Side-chain changes at the interface of a nanobody with a Dyadobacter Hpt domain-containing protein

The nanobody covered a largely helical surface of its target, an Hpt domain-containing protein from Dyadobacter. Aliphatic, aromatic and methionine side chains made up much of this surface, alongside a short acidic loop and scattered polar and charged residues. All structures and all shifts in binding described here were computed, and none was checked by experiment.

Target sequence: MTLNINSSLDVTYLSQVYGDDASIISMIFEAFVSDSYPRWMGLKQTLDAGNLAEAASVVHGIKPSFTMTGITWLRPKVEEMERAIKANADADTLFNFYAEISAELGPLIPILEEESKRLASL

Starting nanobody sequence: EVQLVESGGGLVQPGGSLRLSCAASGFTFSTYYLSWVRQAPGKGLEWIGRIDTEGGTKYNPSLKSLVTISRDNSKNTLYLQMNSLRAEDTATYYCARYAFIGNRFYFDDFIWGQGTTVTVSS

In silico complex, binder last:
């Protein structure tokens, strides 16, 4: 891959689907940071309130963004969380999913921000 | 139902040319970016290039001189013209629909065809 994208992301997947199209990848990274991640962060309050219908809707809606952004290893965990929400799993189970995924997403956000800016300047 | 169906593969001699087709149905073809990728036996996917809604193309630099991507929106068909074919171009060729509508981006899973096989044999 000639773009040298940060290896914390699934660079093989990104290269296979987007190739060397830096502008598309930059836009995808920016969209995750500006849209998907804030929606994920808001999910904690939704789960705290026990609003499982809304939680399932949020997880369902942002699920493709994990794959498209190259956070491919988290897509199965997000799917499992969605199924647990729809099955009315207990609060501890749902918060454990949220905590595990959040712990991985947090460090990726500054990486996505830096890579989006770098790719846009190419 | 959204479908992409590749055709035009077959056996060709080295130095030959081939045009692959990708027939699209179930969506508004003219509003989406489209791409070609390929997978040689025992190898990973290799991005060939993509075409935007106005016919603008971007190619894998290593293949740029050998391929041309075009689209015919009146026939809902994407094309890949390949010239000066070599044994290493033996692969299954897939078309894919990006999750772009015009210049706007939104998250949705990619749509892939089933592929058409090209064999280049001396």
């Amino acid at each position: 891959m000639t773009l040298n994208i940060n290896s914390s992301l699934d660079v093989t997947y990104l290269s296979q689907v987007y190739g060397d199209d830096a502008s598309i990848i930059s836009m995808i990274f920016e969209a995750f940071v500006s849209d998907s991640y804030p929606r994920w962060m808001g999910l904690k309050q939704t789960l705290d309130a026990g609003n499982l219908a809304e939680a399932a809707s949020v997880v369902h809606g942002i699920k493709p963004s994990f794959t498209m952004t190259g956070i491919t290893w988290l897509r199965p965990k997000v799917e499992e969380m969605e199924r647990a929400i729809k099955a009315n799993a207990d609060a501890d189970t749902l918060f454990n999913f949220y905590a595990e995924i959040s712990a991985e997403l947090g460090p990726l956000i500054p990486i996505l921000e830096e890579e989006s800016k770098r790719l846009a300047s190419l | 139902e959204v479908q992409l169906v590749e055709s035009g593969g077959g056996l060709v001699q080295p130095g030959g040319s081939l045009r692959l087709s990708c027939a699209a149905s179930g969506f508004t073809f003219s509003t989406y970016y489209l791409s070609w990728v390929r997978q040689a036996p025992g190898k990973g996917l290799e991005w060939i290039g993509r075409i935007d809604t106005e016919g603008g193309t971007k190619y894998n630099p290593s293949l740029k001189s050998l391929v041309t991507i075009s689209r015919d929106n009146s026939k809902n068909t994407l094309y890949l013209q390949m010239n000066s074919l070599r044994a290493e171009d033996t692969a299954t060729y897939y078309c894919a629909r990006y999750a772009f509508i015009g210049n706007r981006f939104y998250f949705d899973d990619f749509i892939w065809g089933q592929g058409t096989t090209v064999t280049v044999s001396s």

Residues are numbered sequentially along each chain, not by an antibody scheme. Each design was built on, and compared with, the best so far, termed the incumbent.

1. Following Tyr98Leu+Phe110Asp, predicted affinity decreased, and the starting nanobody remained the incumbent. In the binder's CDR3, Tyr98 had hydrogen-bonded to the backbone of target Val17 and rested against Tyr18 and Ile24, while Phe110 had met target Val17, Tyr18 and Met68. Leu98 made no lasting contact, and Asp110 only grazed this largely nonpolar patch. Either loss could have been responsible.

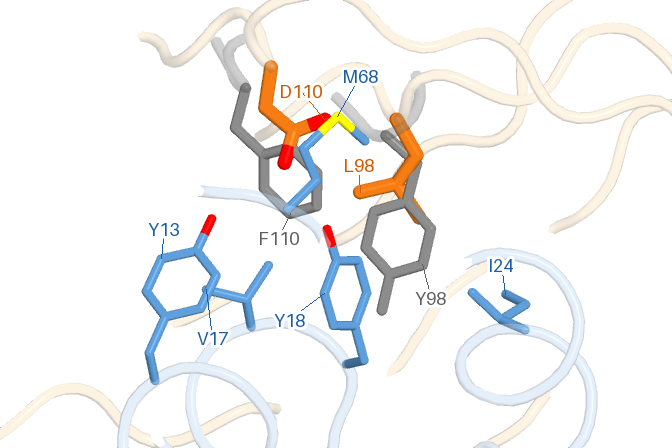
Tyr98Leu+Phe110Asp near target Val17, Tyr18, Ile24 and Met68, with old side chains in gray, new ones in orange and target residues in blue. These views use one predicted model apiece and draw its polar contacts as dashes; the discussion ignores those that don't recur across predictions.

2. The complex bearing Phe105Val was predicted to be tighter, and this design became the incumbent. The CDR3 residue kept its contacts with target Ile28 and Ala31 but exchanged Met68 for Met27, and binder Arg50 gained contact with Ile24. A compact, branched side chain may have fitted this helical face better than a ring.

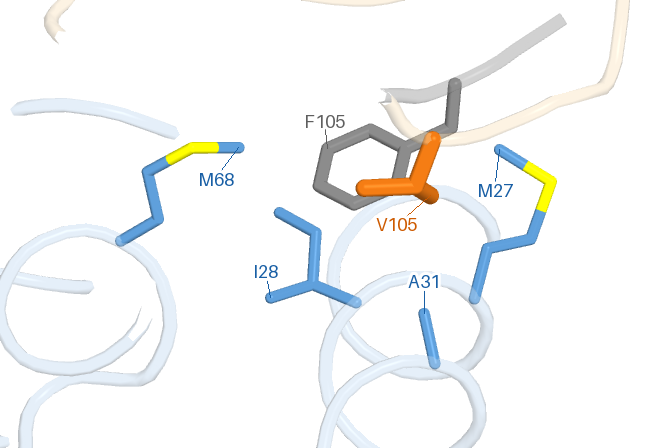
Phe105Val beside target Met27, Ile28, Ala31 and Met68.

3. Val105Ile+Phe107Trp left the modelled hold on the target tighter, and both changes were carried forward. Ile105 retained target Met27 and Ile28 but lost Ala31. Nearby in CDR3, Trp107 kept the phenylalanine's contacts with target Ala31, Phe32, Ser65 and Met68, added Ser36 and Pro64, and hydrogen-bonded to Asp35, while binder Asp109 lost touch with Pro64. The larger ring and its NH donor plausibly helped, although the two changes were not separated.

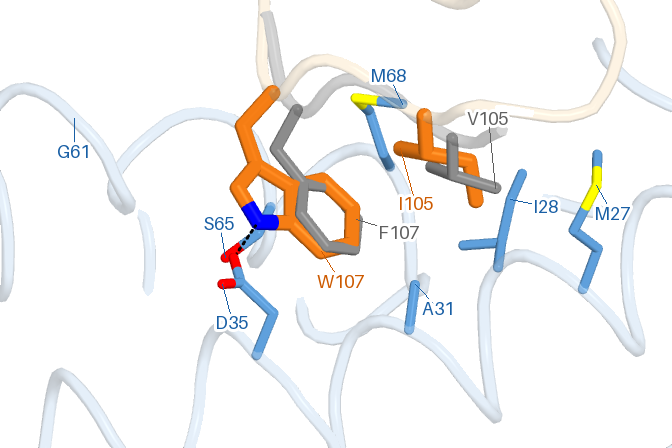
Val105Ile+Phe107Trp among target Met27, Ile28, Ala31, Asp35, Ser65 and Met68.

4. Tyr33Phe+Phe110Pro seemed to hurt predicted binding and was discarded. In CDR1, Phe33 lay against target Ile24 just as the tyrosine had. Pro110, however, gave up target Val17, Tyr18 and Met68 and only brushed Tyr13, while binder Pro61 lost Asp20. Removal of the ring at 110 was the likelier cause, perhaps compounded by proline's constraint on the backbone.

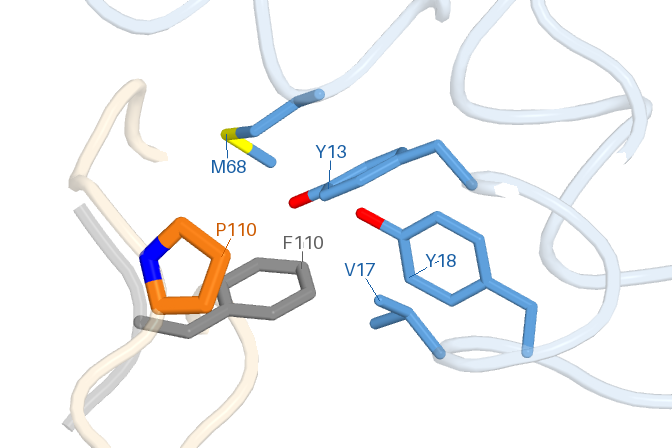
Phe110Pro with target Tyr13, Val17, Tyr18 and Met68.

5. When Asp109Glu was introduced, binding was predicted to weaken, so the incumbent stood. Asp109 in CDR3 had formed a salt bridge with target Arg75, whereas glutamate made only marginal contact with Arg75 and Pro64. Elsewhere, binder Phe110 lost Met68, binder Pro61 lost Asp20, and Trp107 traded packing against target Ser36 for a hydrogen bond. Since charge was conserved, the extra length probably suited the site less well.

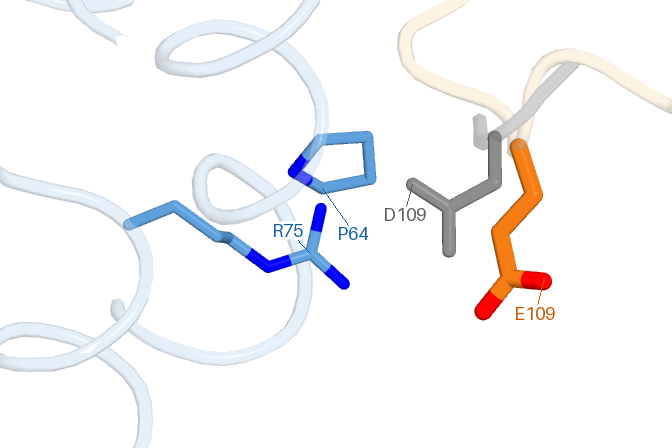
Asp109Glu beside target Pro64 and Arg75.

6. Following Thr53Asp+Phe100Ile, computed affinity increased, giving a new incumbent. Position 53 in CDR2 had no persistent target contact before or after. In CDR3, Phe100 had touched target Ile24 and Ile28, and Ile100 kept only Ile24. The contacts did not explain the gain, and neither change could be credited alone.

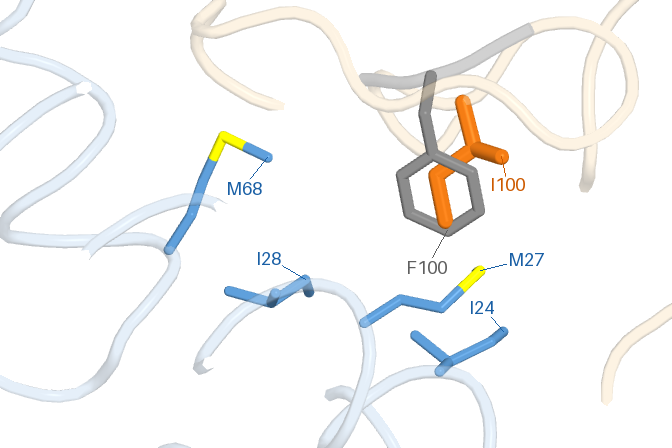
Phe100Ile with target Ile24, Met27, Ile28 and Met68.

7. The complex bearing Ile105Phe+Trp107Phe was predicted to be far looser than the incumbent's. Phe105 added target Met68 to Met27 and Ile28. Phe107 gained Ile28 but lost Ser36, Pro64 and the hydrogen bond to Asp35, for which its ring has no donor. Salt bridges from binder Lys58 to target Asp21 and from Asp109 to Arg75 also disappeared, although Lys58 gained Asp20. The penalty may therefore have had several sources.

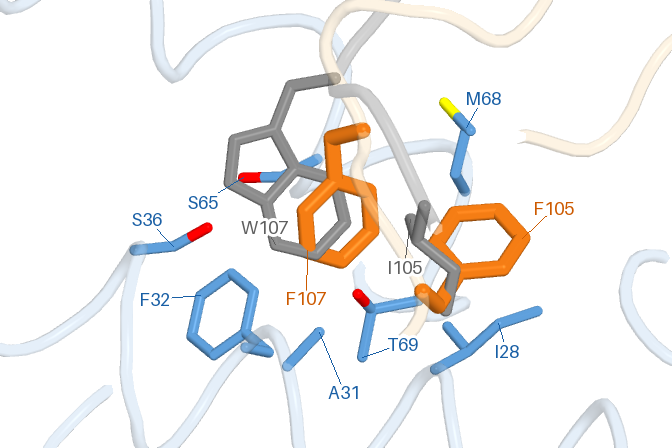
Ile105Phe+Trp107Phe among target Ile28, Ala31, Phe32, Ser36, Ser65 and Met68.

8. Ile105Leu+Trp107Phe left the modelled hold far looser and was not kept. Leu105 preserved the isoleucine's contacts and added target Met68, but Phe107 lost Phe32, Ser36, Pro64 and the bond to Asp35. A large decline recurred here without any lost salt bridge, which pointed to the missing tryptophan without excluding an effect of leucine.

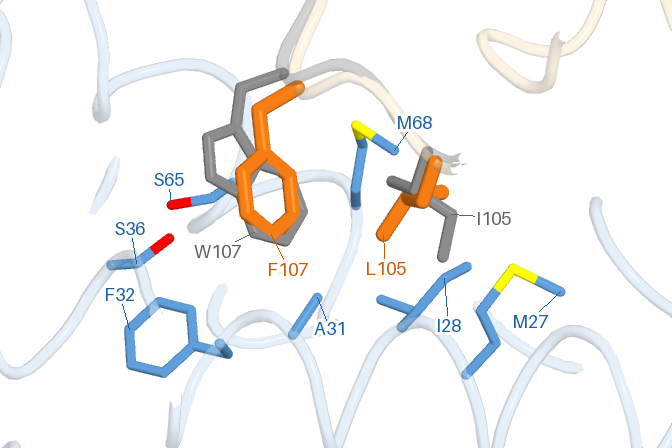
Ile105Leu+Trp107Phe among target Met27, Ile28, Phe32, Ser36 and Met68.

9. Arg50Asn+Asp109Asn appeared to hurt predicted binding severely, and the incumbent was retained. Arg50 in CDR2 had formed a salt bridge with target Asp21 and leaned on Ile24; asparagine offered only a hydrogen bond to Asp21. Asn109 scarcely reached Arg75. A new hydrogen bond from binder Lys58 to target Ser23 apparently could not offset the lost charge pairing.

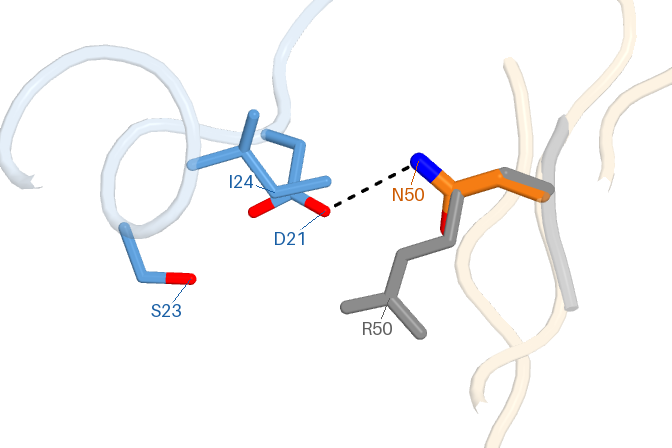
Arg50Asn beside target Asp21, Ser23 and Ile24.

10. With Ile105Leu+Phe110Arg introduced, binding was expected to weaken greatly, and the design was set aside. Leu105 again added target Met68, while Arg110 found no stable partner in place of Val17, Tyr18 and Met68. Binder Lys58 lost its salt bridge, and Asp109 gained contact with target Pro64. As in the first design, a charged residue seemed a poor substitute for the ring at 110.

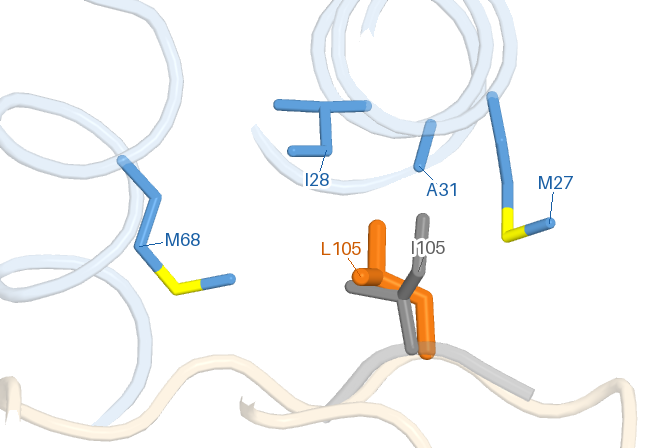
Ile105Leu with target Met27, Ile28, Ala31 and Met68.

11. Following Lys58Asn+Asp108Glu, predicted affinity was roughly maintained, and the incumbent stayed. In CDR2, Asn58 still lay against target Asp21, with a hydrogen bond replacing the salt bridge. Either acid at CDR3 position 108 merely skirted target Pro64 and Met68, and binder Asp109 gained Pro64. The charge at 58 thus appeared dispensable when a polar contact remained.

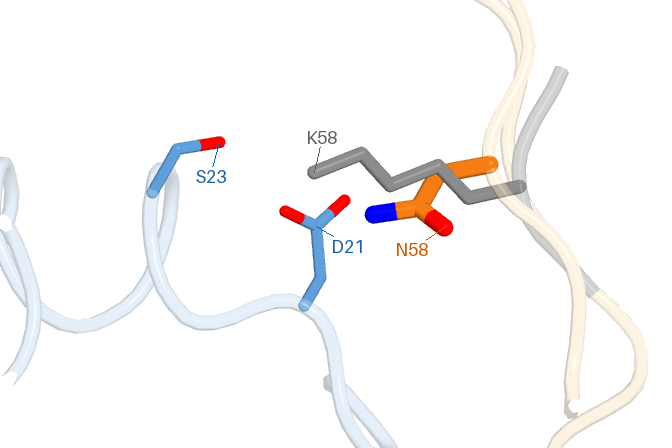
Lys58Asn beside target Asp21 and Ser23.

12. The complex bearing Trp107Phe+Asp109Glu was computed to be far looser, and neither change was adopted. Phe107 again lost target Ser36, Pro64 and the Asp35 hydrogen bond. This time Glu109 kept the salt bridge to Arg75 and touched Pro64. That implicated the smaller ring, although glutamate had been unfavorable alone and may have contributed.

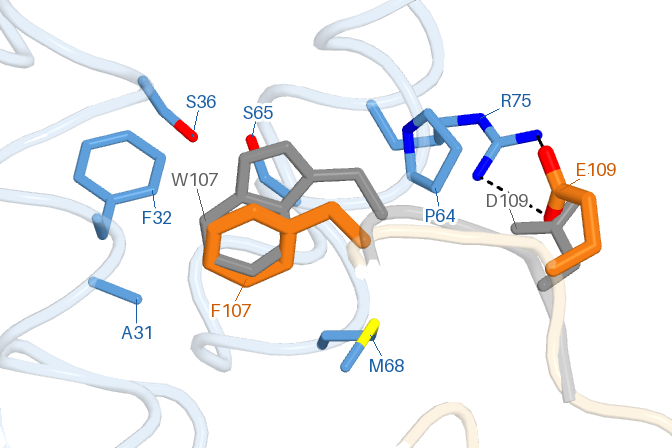
Trp107Phe+Asp109Glu among target Phe32, Ser36, Pro64, Met68 and Arg75.

13. Ala99Val+Ile105Val left the predicted hold looser than the incumbent's. Position 99 in CDR3 contacted target Met68 with either side chain, and Val105 kept Met27 and Ile28 while regaining Ala31. No lost contact accounted for the decline, which could have arisen at either position.

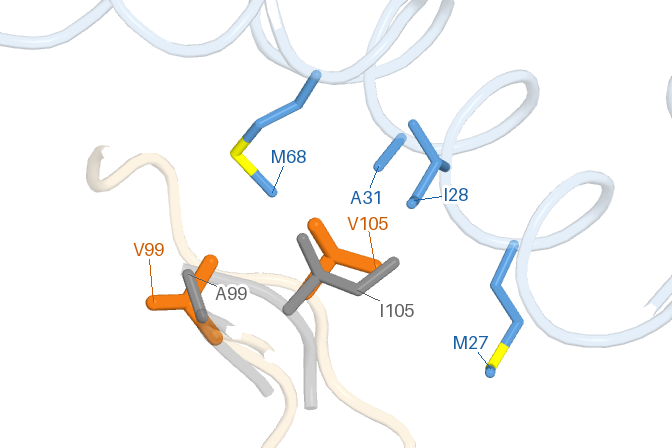
Ala99Val+Ile105Val with target Met27, Ile28, Ala31 and Met68.

14. Asp109Gln seemed to hurt modelled binding greatly and was rejected. The salt bridge to target Arg75 vanished, leaving only a glancing contact with Pro64. Glutamine resembles glutamate in size but is neutral, so its larger penalty suggested that negative charge mattered here as well as length.

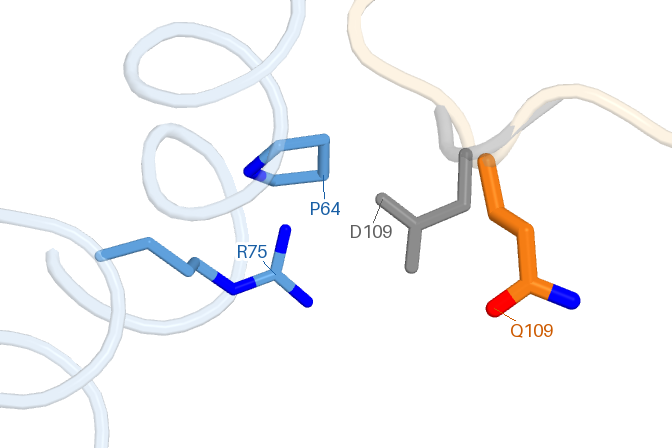
Asp109Gln beside target Pro64 and Arg75.

15. When Trp107Ile was introduced, binding was predicted to weaken sharply, and the incumbent remained. Ile107 touched target Ile62, Pro64 and Ser65 but lost Ala31, Phe32, Ser36, Met68 and the bond to Asp35; binder Asp109 gained Pro64. This lone change supported the importance of tryptophan, probably for both its breadth and its hydrogen bond.

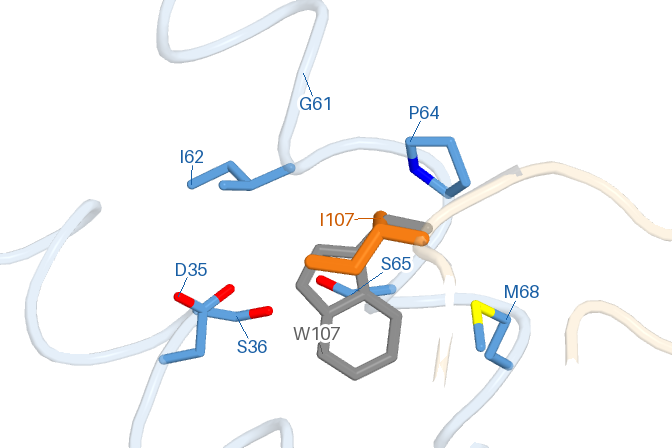
Trp107Ile among target Asp35, Ser36, Ile62, Pro64, Ser65 and Met68.

The best design overall was the sixth, carrying Thr53Asp+Phe100Ile+Phe105Ile+Phe107Trp relative to the start. It was predicted to bind far better than the starting nanobody, and its interface was modelled with confidence.

Final nanobody sequence: EVQLVESGGGLVQPGGSLRLSCAASGFTFSTYYLSWVRQAPGKGLEWIGRIDDEGGTKYNPSLKSLVTISRDNSKNTLYLQMNSLRAEDTATYYCARYAIIGNRIYWDDFIWGQGTTVTVSS

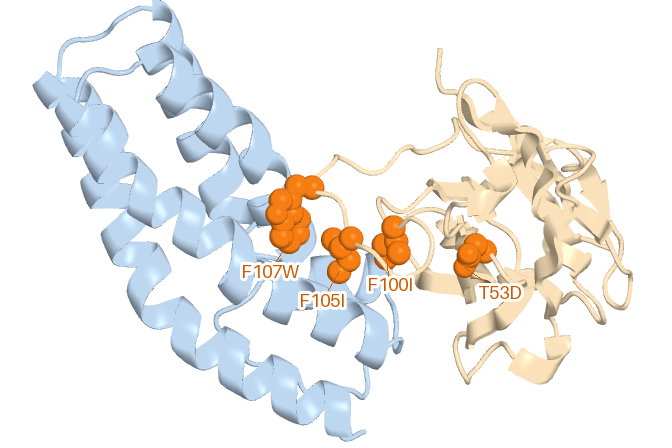
The whole final complex, with the target in pale blue, the binder in pale orange and side chains that differ from the start as orange spheres.

Taken together, the predictions favored an interface carried mainly by CDR3. Its clearest preferences were tryptophan at 107, spanning target Phe32 and Met68 while bonding to Asp35, and aspartate at 109, paired with target Arg75. At 105, a β-branched residue against target Met27 and Ile28 was favored over phenylalanine. Evidence from combined changes also supported keeping binder Tyr98 and Phe110 on target Val17 and Tyr18, and binder Arg50 opposite Asp21, whereas positions 58 and 108 appeared more tolerant. The predictions argued against shrinking residue 107, lengthening or neutralizing residue 109, and placing a charge or proline at 110.